# Substitutions in a nanobody designed against a bacterial nitroreductase domain-containing protein

The starting design was a 117-residue nanobody (VHH) modelled against a bacterial nitroreductase domain-containing protein. Nothing was measured in a laboratory: structures were predicted, and each effect was judged from a computed rating of the interface.

Target: MKNTILDIFHRRYACHAFLPDRVIARTDLDIVLEAGRLSPSSFGLEQWKFVAVSKTTEKMALQAACFNQPQVGSASVVVVILAKTAELNPDSEYIARLMAREYPGRALAPALANYRAFHAATDVKAWSIAQCHIAAANMMTAAATLGLDTCAIGGFDPAAIKTLLGINSDRYEIALILPIGYCADLAPEKQRLPLSELVEYR

Starting nanobody: QVQLQESGGGLVQPGGSLRLSCAASGSISSPNIMGWYRQAPGKQREPVAISLSSGKTNYAEPVKGRFTISRDNAQNKVYLQMNSLKPEDTAVYYCWLYDLDTREESWGQGTQVTVSS

The two are predicted to dock like this:
């Protein structure tokens, strides 16, 4: 178990060019999306939505909106990860439903009060986007266990992507772009700072 | 309703060049995507090049470095400069417009490009 986990993290890397003619199986895509769905989230609020883009012209247009990064257009599928915004308002039906699930019975009223205070003191968009990065990390790990390759894209034009995909700016922000496929290049050896520079035991 | 009219196809020898033009008329919204698809005999129609109304462009891999898309937003025209043509480029080339406001596609009637000795 322990060695298998580290092998996955050594295998996973940022793919900069995919094999454009290799299509990932729908069952594998669904496993990757399931990994995103099952990810933990603050308050259990599941702040993400996933848009899986497979159509060639849409991937070409997405690549243009991602500053022509070639991994976007060459991937078998591009998952656009959306961060919920308007639905995170404490008075929304979404919050009422999910908070009742997470804090049933007598726990609900104090939980809603605590959430309202949190929401008032928080940059909600940035918080929601941060939750979506947890889902993205799990999705990349899951893809690696299936022999798939990924590349997290943080450089993009959010307004262009929302226009291209018809995304309601009041409800969603673009958190991350995740191309998925089979990489054309060999994985480089991982280069990382030594663990001793990153860890302090107390 | 948007109408698309292509021109500039024809017969050319390998290594030659052609320039396709497409004029769009009717109720054209912004933003939009204009571009070119092609369909070779016995094959499915495939994208060749796109140009977003913002000026951003992208190309299918087989034509990168040889084809150049450009557009004239004032005249609602899109062009495809095709250089270093190969027999594999033989196809009917279709102008395409995707309206990002209405989510509707429009297609031209196509223009034949034949690359042959």
């Amino acid at each position: 178990m322990k060695n298998t986990i580290l092998d996955i993290f050594h295998r996973r890397y940022a793919c900069h060019a995919f094999l454009p003619d290799r299509v990932i199986a729908r069952t594998d895509l669904d496993i990757v999306l399931e990994a995103g769905r099952l990810s933990p989230s603050s308050f259990g609020l599941e702040q993400w939505k996933f848009v899986a883009v497979s159509k060639t012209t849409e991937k070409m247009a997405l690549q243009a909106a991602c500053f022509n990064q070639p991994q976007v257009g060459s991937a078998s599928v591009v998952v656009v990860i959306l961060a919920k915004t308007a639905e995170l308002n404490p008075d929304s039906e979404y919050i009422a439903r999910l908070m009742a699930r997470e804090y049933p019975g007598r726990a609900l009223a104090p939980a809603l009060a605590n959430y309202r205070a949190f929401h008032a003191a928080t940059d909600v968009k940035a918080w929601s986007i941060a939750q979506c990065h947890i889902a993205a990390a799990n999705m990349m790990t899951a893809a690696a266990t299936l022999g798939l390759d990924t590349c997290a894209i943080g450089g993009f034009d959010p307004a262009a992507i929302k226009t291209l995909l018809g995304i309601n700016s009041d409800r969603y922000e673009i958190a991350l772009i995740l191309p998925i496929g089979y990489c054309a290049d060999l994985a480089p050896e991982k280069q990382r700072l030594p663990l001793s520079e990153l860890v302090e035991y107390r | 309703q948007v109408q698309l009219q292509e021109s500039g196809g024809g017969l050319v020898q390998p290594g030659g060049s052609l320039r396709l033009s497409c004029a769009a008329s009717g109720s054209i919204s912004s933003p939009n995507i204009m571009g070119w698809y092609r369909q070779a005999p016995g094959k499915q129609r495939e994208p060749v090049a796109i140009s977003l109304s913002s000026g951003k462009t992208n190309y299918a891999e087989p034509v990168k470095g040889r084809f150049t898309i450009s557009r004239d937003n004032a005249q609602n025209k899109v062009y495809l400069q095709m250089n270093s043509l190969k027999p594999e480029d033989t196809a009917v080339y279709y102008c395409w417009l995707y309206d990002l406001d209405t989510r509707e596609e429009s297609w031209g009637q196509g223009t034949q490009v034949t690359v042959s000795s």

Numbering is sequential along each chain, with no antibody scheme applied. The binder sat across two helical stretches of the target. Its framework residues Tyr37 and Pro47, CDR2 residues Ile50, Leu52 and Asn58, and CDR3 residue Trp96 covered the first, from target Thr56 to Ala61. Binder Pro31, Leu100 and Arg103 met the second, at target Thr163 and Leu164. Salt bridges joined binder Lys56 to target Asp157 and binder Glu105 to target Lys55.

## Lys56 to Tyr

Changing binder Lys56 to Tyr improved predicted binding. In CDR2, the lysine had rested on target Ala64 and paired with Asp157. Tyrosine hydrogen-bonded to Asp157 and packed against it, Ala64, Phe67 and Ala160, suggesting that broader coverage outweighed the lost salt bridge. Elsewhere, binder Thr57 gained a backbone hydrogen bond to target Asn68, while binder Pro47 and Asn58 lost some packing. The variant became the running best.

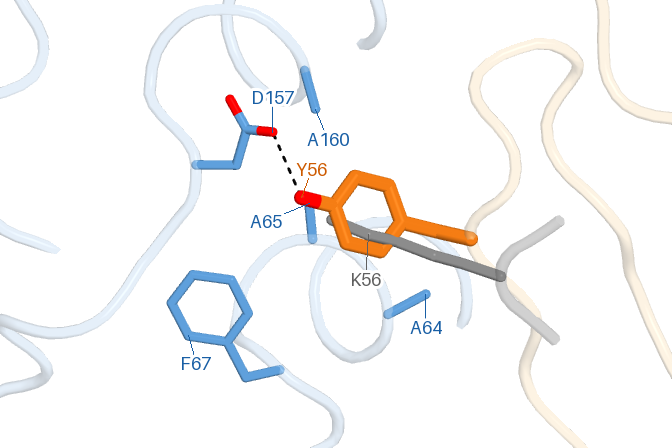
Lys56 to Tyr beside target Ala64, Phe67, Asp157 and Ala160, with the old side chain gray, the new one orange and target residues blue. Here and below, any dashes link polar atoms that lie close in one sampled model; a bond that most other predictions lack is treated as absent in the text.

## Ile50 to Thr

The variant with Ile50 to Thr ranked far lower than the running best and could not be placed reliably. This CDR2 isoleucine had lain against target Met60 and Ala61, a nonpolar patch that the smaller, more polar threonine probably covered poorly.

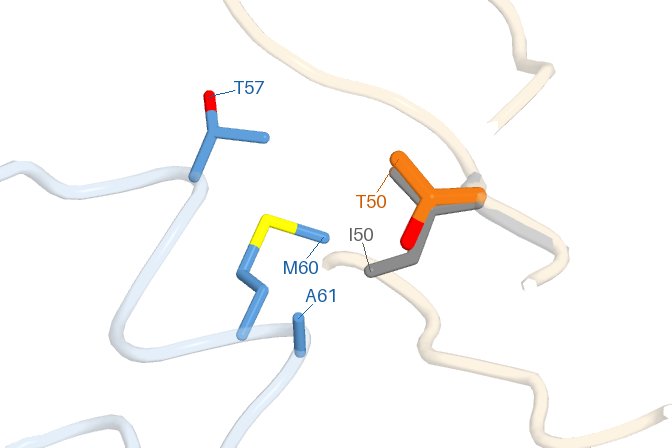
Ile50 to Thr, overlaid on the earlier pose, near target Thr57, Met60 and Ala61.

## Tyr56 to Trp and Tyr98 to Arg

Together, Tyr56 to Trp and Tyr98 to Arg greatly reduced predicted binding, leaving the orientation uncertain. Tryptophan was bulkier and lacked the hydroxyl available for bonding to target Asp157. Arginine added positive charge in CDR3, where Tyr98 had only grazed target Glu58. Either could have been responsible.

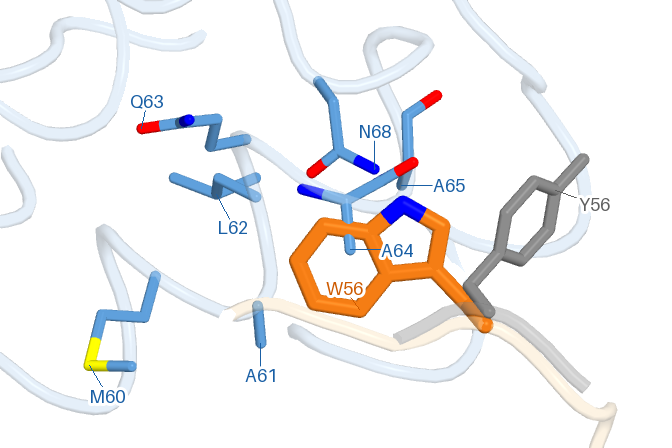
Tyr56 to Trp, overlaid on the earlier pose, beside target Met60 through Ala65 and Asn68.

## Leu52 to Ala and Tyr56 to Gly

Combining Leu52 to Ala with Tyr56 to Gly gave a variant far inferior by the score, with no dependable pose. Leu52 had covered target Ala61, and Tyr56 the patch around target Ala64 and Asp157. Both substitutions removed CDR2 packing surface, but their shares of the loss were not separable.

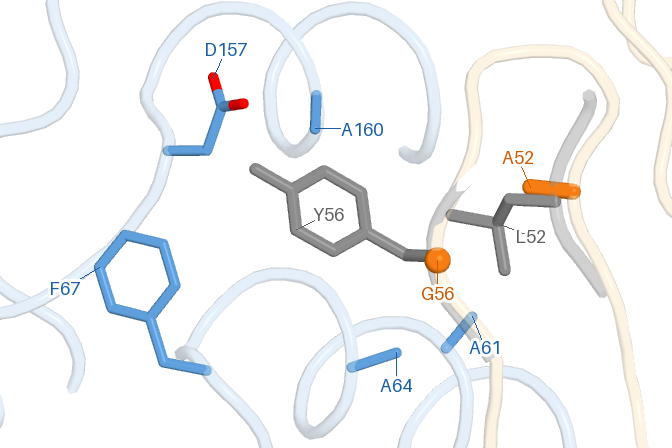
Leu52 to Ala and Tyr56 to Gly, overlaid on the earlier pose, near target Ala61, Ala64, Phe67, Asp157 and Ala160.

## Pro31 to Asp

The predicted effect of Pro31 to Asp was strongly negative, and no convincing complex emerged. The proline had packed against target Thr163. Aspartate may have loosened CDR1 or put a charge where a nonpolar ring fitted better.

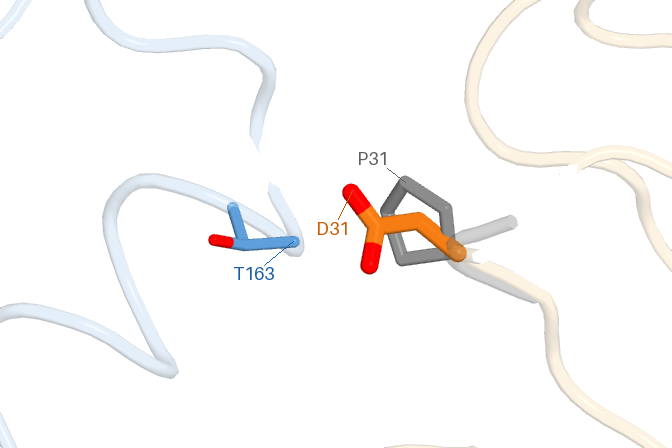
Pro31 to Asp, overlaid on the earlier pose, next to target Thr163.

## Ile33 to Lys and Tyr59 to Trp

With Ile33 to Lys and Tyr59 to Trp, the binder was much less likely to bind, by the model, and its placement was unresolved. Ile33 in CDR1 had only brushed target Ala61 and Leu164, as Tyr59 in CDR2 had target Met60. Such light contacts explained little, although a charge beside nonpolar residues may have been costly.

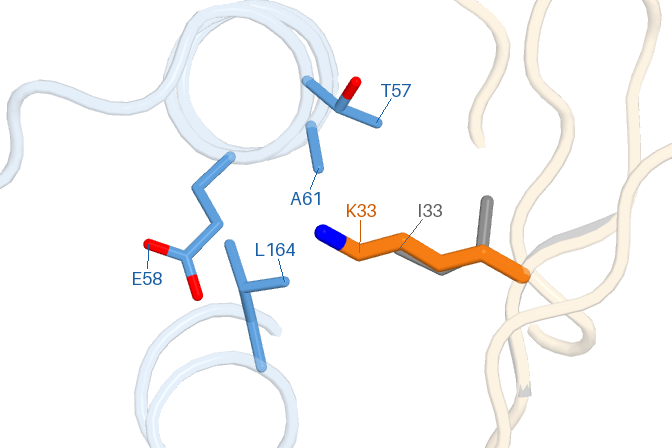
Ile33 to Lys, overlaid on the earlier pose, among target Thr57, Glu58, Ala61 and Leu164.

## Ile33 to Arg and Tyr59 to Phe

Ile33 to Arg with Tyr59 to Phe ranked far lower, without a trustworthy pose. Phenylalanine removed only a hydroxyl at the interface edge, so the large, charged arginine near target Ala61 and Leu164 was the likelier cause, though it was not tested alone.

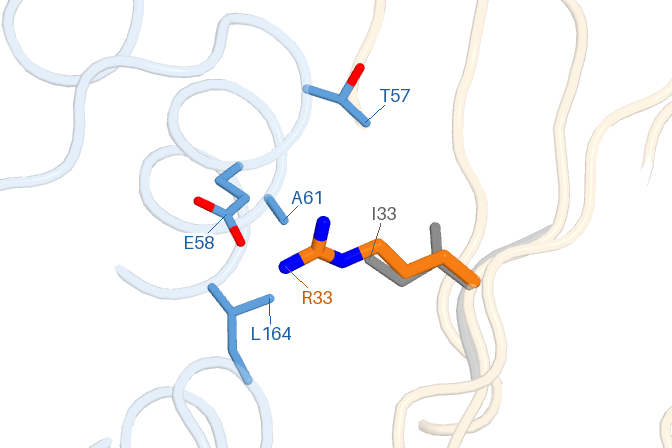
Ile33 to Arg, overlaid on the earlier pose, among target Thr57, Glu58, Ala61 and Leu164.

## Thr57 to Ser and Arg103 to Leu

Predicted binding fell sharply when binder Thr57 became Ser and Arg103 became Leu, and the arrangement was left in doubt. Thr57 had made a backbone hydrogen bond to target Asn68, which serine could in principle keep. Arg103 in CDR3 had hydrogen-bonded to the backbone of target Leu164 and lain against Leu165. Leucine's side chain could not donate that bond, a plausible but unisolated cause.

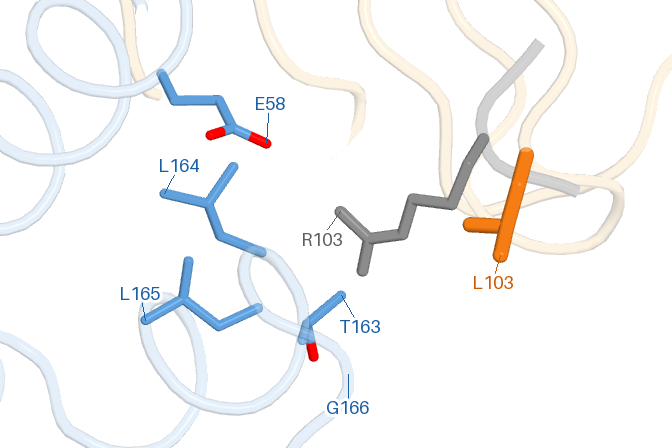
Arg103 to Leu, overlaid on the earlier pose, near target Glu58 and Thr163 through Gly166.

## Tyr59 to Phe and Arg103 to Tyr

The pair Tyr59 to Phe and Arg103 to Tyr was far inferior by the score and yielded no credible complex. A rigid ring may have been unable to reach the backbone of target Leu164 as arginine had. A contribution from Phe59 could not be excluded.

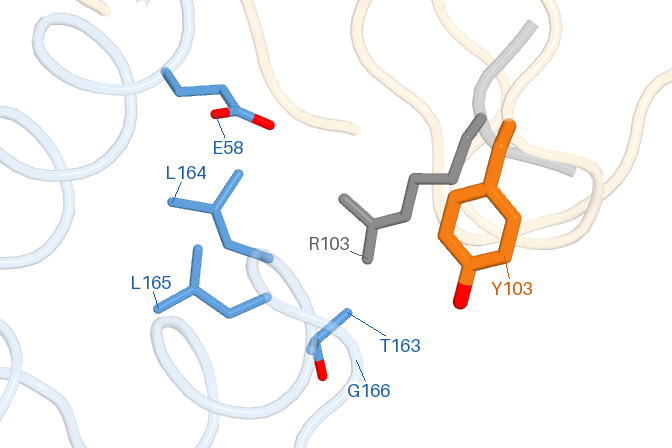
Arg103 to Tyr, overlaid on the earlier pose, near target Glu58 and Thr163 through Gly166.

## Asn58 to Tyr

Binder Asn58 to Tyr had a large negative predicted effect, with no reliable placement. The small CDR2 amide had hydrogen-bonded to the backbone of target Met60, and tyrosine was probably too large to reproduce that close approach.

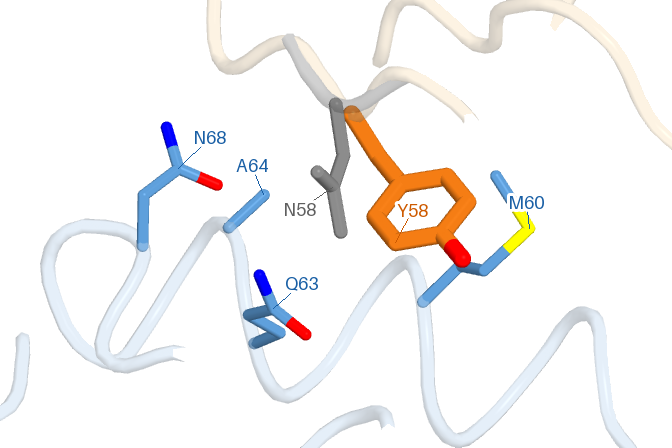
Asn58 to Tyr, overlaid on the earlier pose, near target Met60, Gln63, Ala64 and Asn68.

## Glu105 to Arg

Replacing Glu105 with Arg made the design much less likely to bind, by the model, and left its pose uncertain. The CDR3 glutamate had formed a salt bridge with target Lys55, which the reversed charge would be expected to repel.

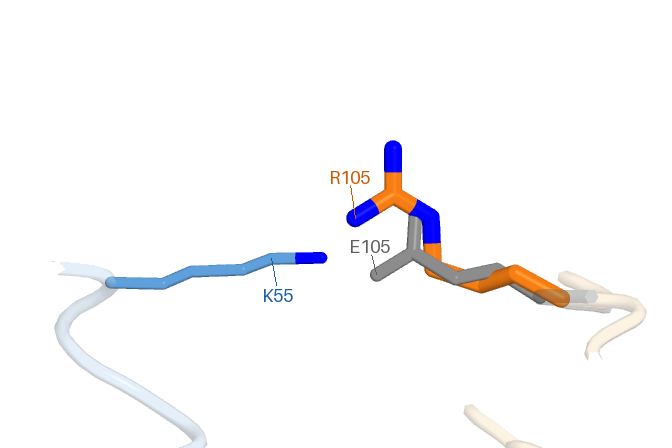
Glu105 to Arg, overlaid on the earlier pose, beside target Lys55.

## Glu105 to Gly

Glu105 to Gly ranked far lower too, again without a convincing complex. Glycine brought no repulsion, so losing the salt bridge to target Lys55 may have been enough, although added backbone flexibility could also have mattered.

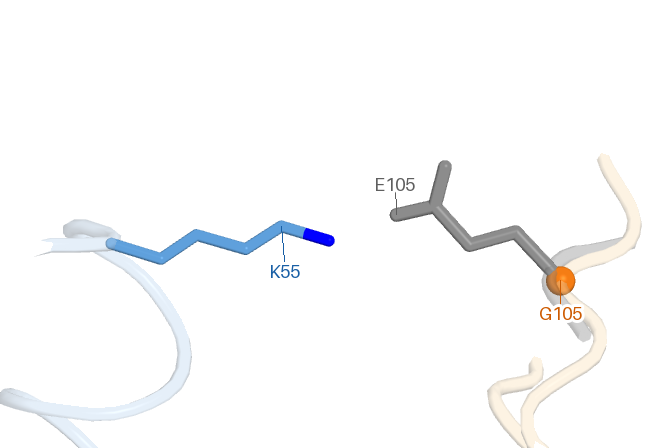
Glu105 to Gly, overlaid on the earlier pose, beside target Lys55.

## Thr57 to Trp

Binder Thr57 to Trp was superior by the score and became the running best. The backbone hydrogen bond to target Asn68 disappeared, and the tryptophan made only glancing contact with target Ala64 and Asn68. Its own contacts did not explain the gain. Neighbouring binder Asn58 regained its packing on target Met60, so a small adjustment of CDR2 may have helped.

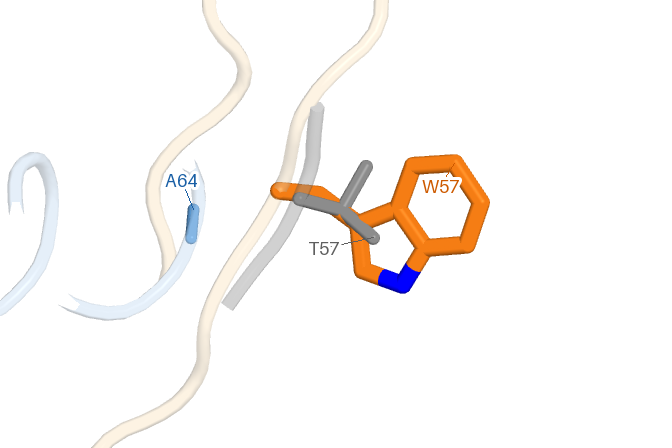
Binder Thr57 to Trp near target Ala64.

## Ile33 to Asp

Ile33 to Asp greatly reduced predicted binding, and the binder could not be positioned with confidence. This single substitution showed that position 33 mattered despite its faint contact with target Ala61 and Leu164. Together with the lysine and arginine variants, it suggested that either charge was unwelcome there.

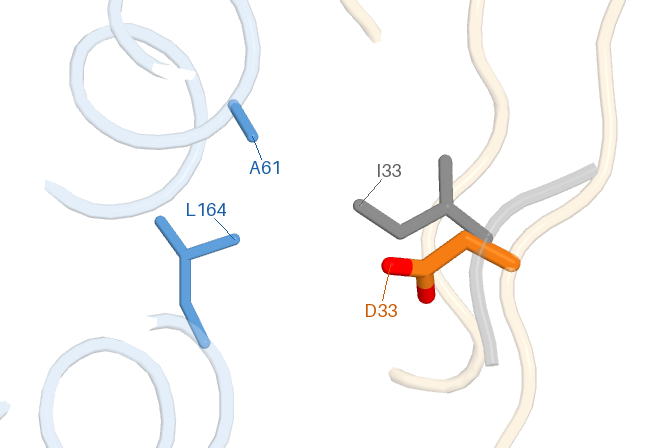
Ile33 to Asp, overlaid on the earlier pose, near target Ala61 and Leu164.

## Arg103 to Lys

The variant with Arg103 to Lys ranked lower. Lysine kept the charge but lost the hydrogen bond to the backbone of target Leu164, merely skimming Leu164, Leu165 and Gly166. Arginine's reach and hydrogen-bonding geometry therefore appeared to matter, consistent with the leucine and tyrosine variants.

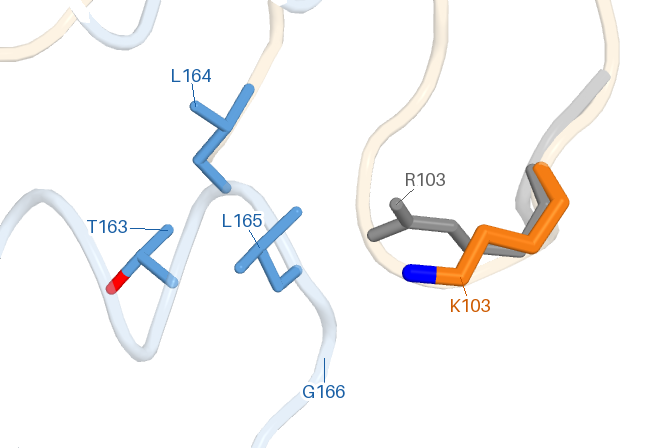
Arg103 to Lys beside target Thr163, Leu164, Leu165 and Gly166.

## Tyr59 to Leu and Tyr98 to Glu

Tyr59 to Leu with Tyr98 to Glu had a positive predicted effect, and both were carried forward. Leu59, like the tyrosine, scarcely met target Met60. Glu98 replaced a marginal contact with a salt bridge to target Lys55, despite lying near the like charge of target Glu58. That target glutamate also gained a salt bridge with binder Arg103. Binder Ile50 added packing on target Thr57, while binder Pro47 and Tyr56 lost their packing on target Met60 and Phe67, respectively. The new charge pairs were a plausible source of the gain, but neither substitution was isolated.

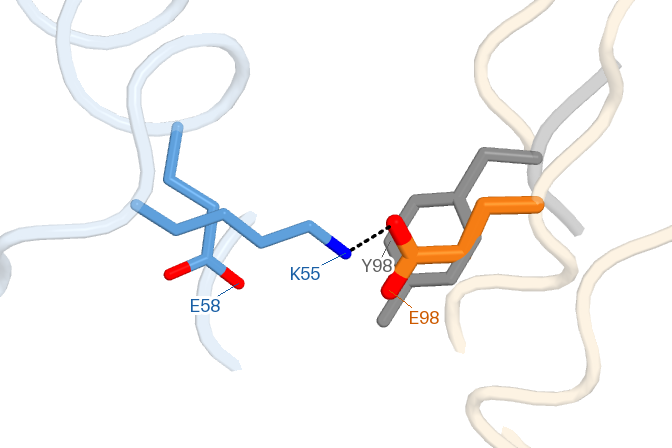
Tyr98 to Glu beside target Lys55 and Glu58.

## The final design

The best design overall carried Lys56 to Tyr, Thr57 to Trp, Tyr59 to Leu and Tyr98 to Glu. It ranked far higher than the start, and its interface was predicted with confidence.

Final nanobody: QVQLQESGGGLVQPGGSLRLSCAASGSISSPNIMGWYRQAPGKQREPVAISLSSGYWNLAEPVKGRFTISRDNAQNKVYLQMNSLKPEDTAVYYCWLEDLDTREESWGQGTQVTVSS

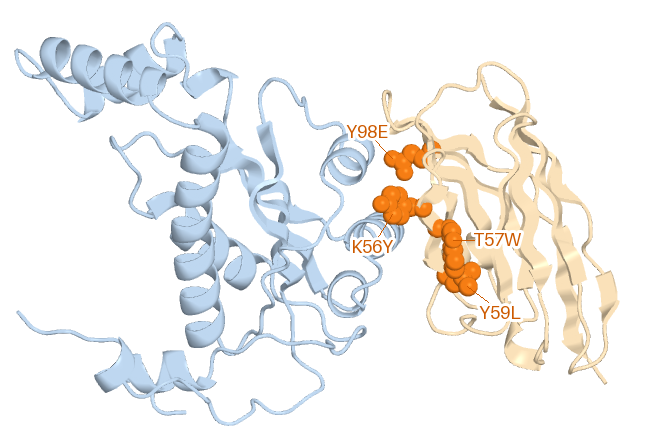
The final complex, with the target pale blue, the binder pale orange and side chains that differ from the start as orange spheres.

## What the predictions favored

The predictions favored nonpolar cover over target Thr57, Met60 and Ala61, supplied chiefly by binder Ile50 with Tyr37, Pro47, Leu52 and Trp96. Binder Pro31 and Leu100 covered the helix bearing target Thr163 and Leu164. Tyrosine at binder position 56 combined packing around target Ala64 with a hydrogen bond to Asp157, and tryptophan was preferred at binder position 57 for unclear reasons.

Among polar contacts, the model favored a small amide at binder position 58 and arginine at 103, each reaching the target backbone. Target Lys55 was best met by acidic side chains: Glu105 and, less certainly, Glu98.

The changes to avoid, by these predictions, were charge at binder position 33, aspartate at 31, a smaller polar residue at 50, a bulky ring at 58, and loss of Arg103 or Glu105. Trimming positions 52 and 56 together was also disfavored, as was pairing Trp56 with Arg98.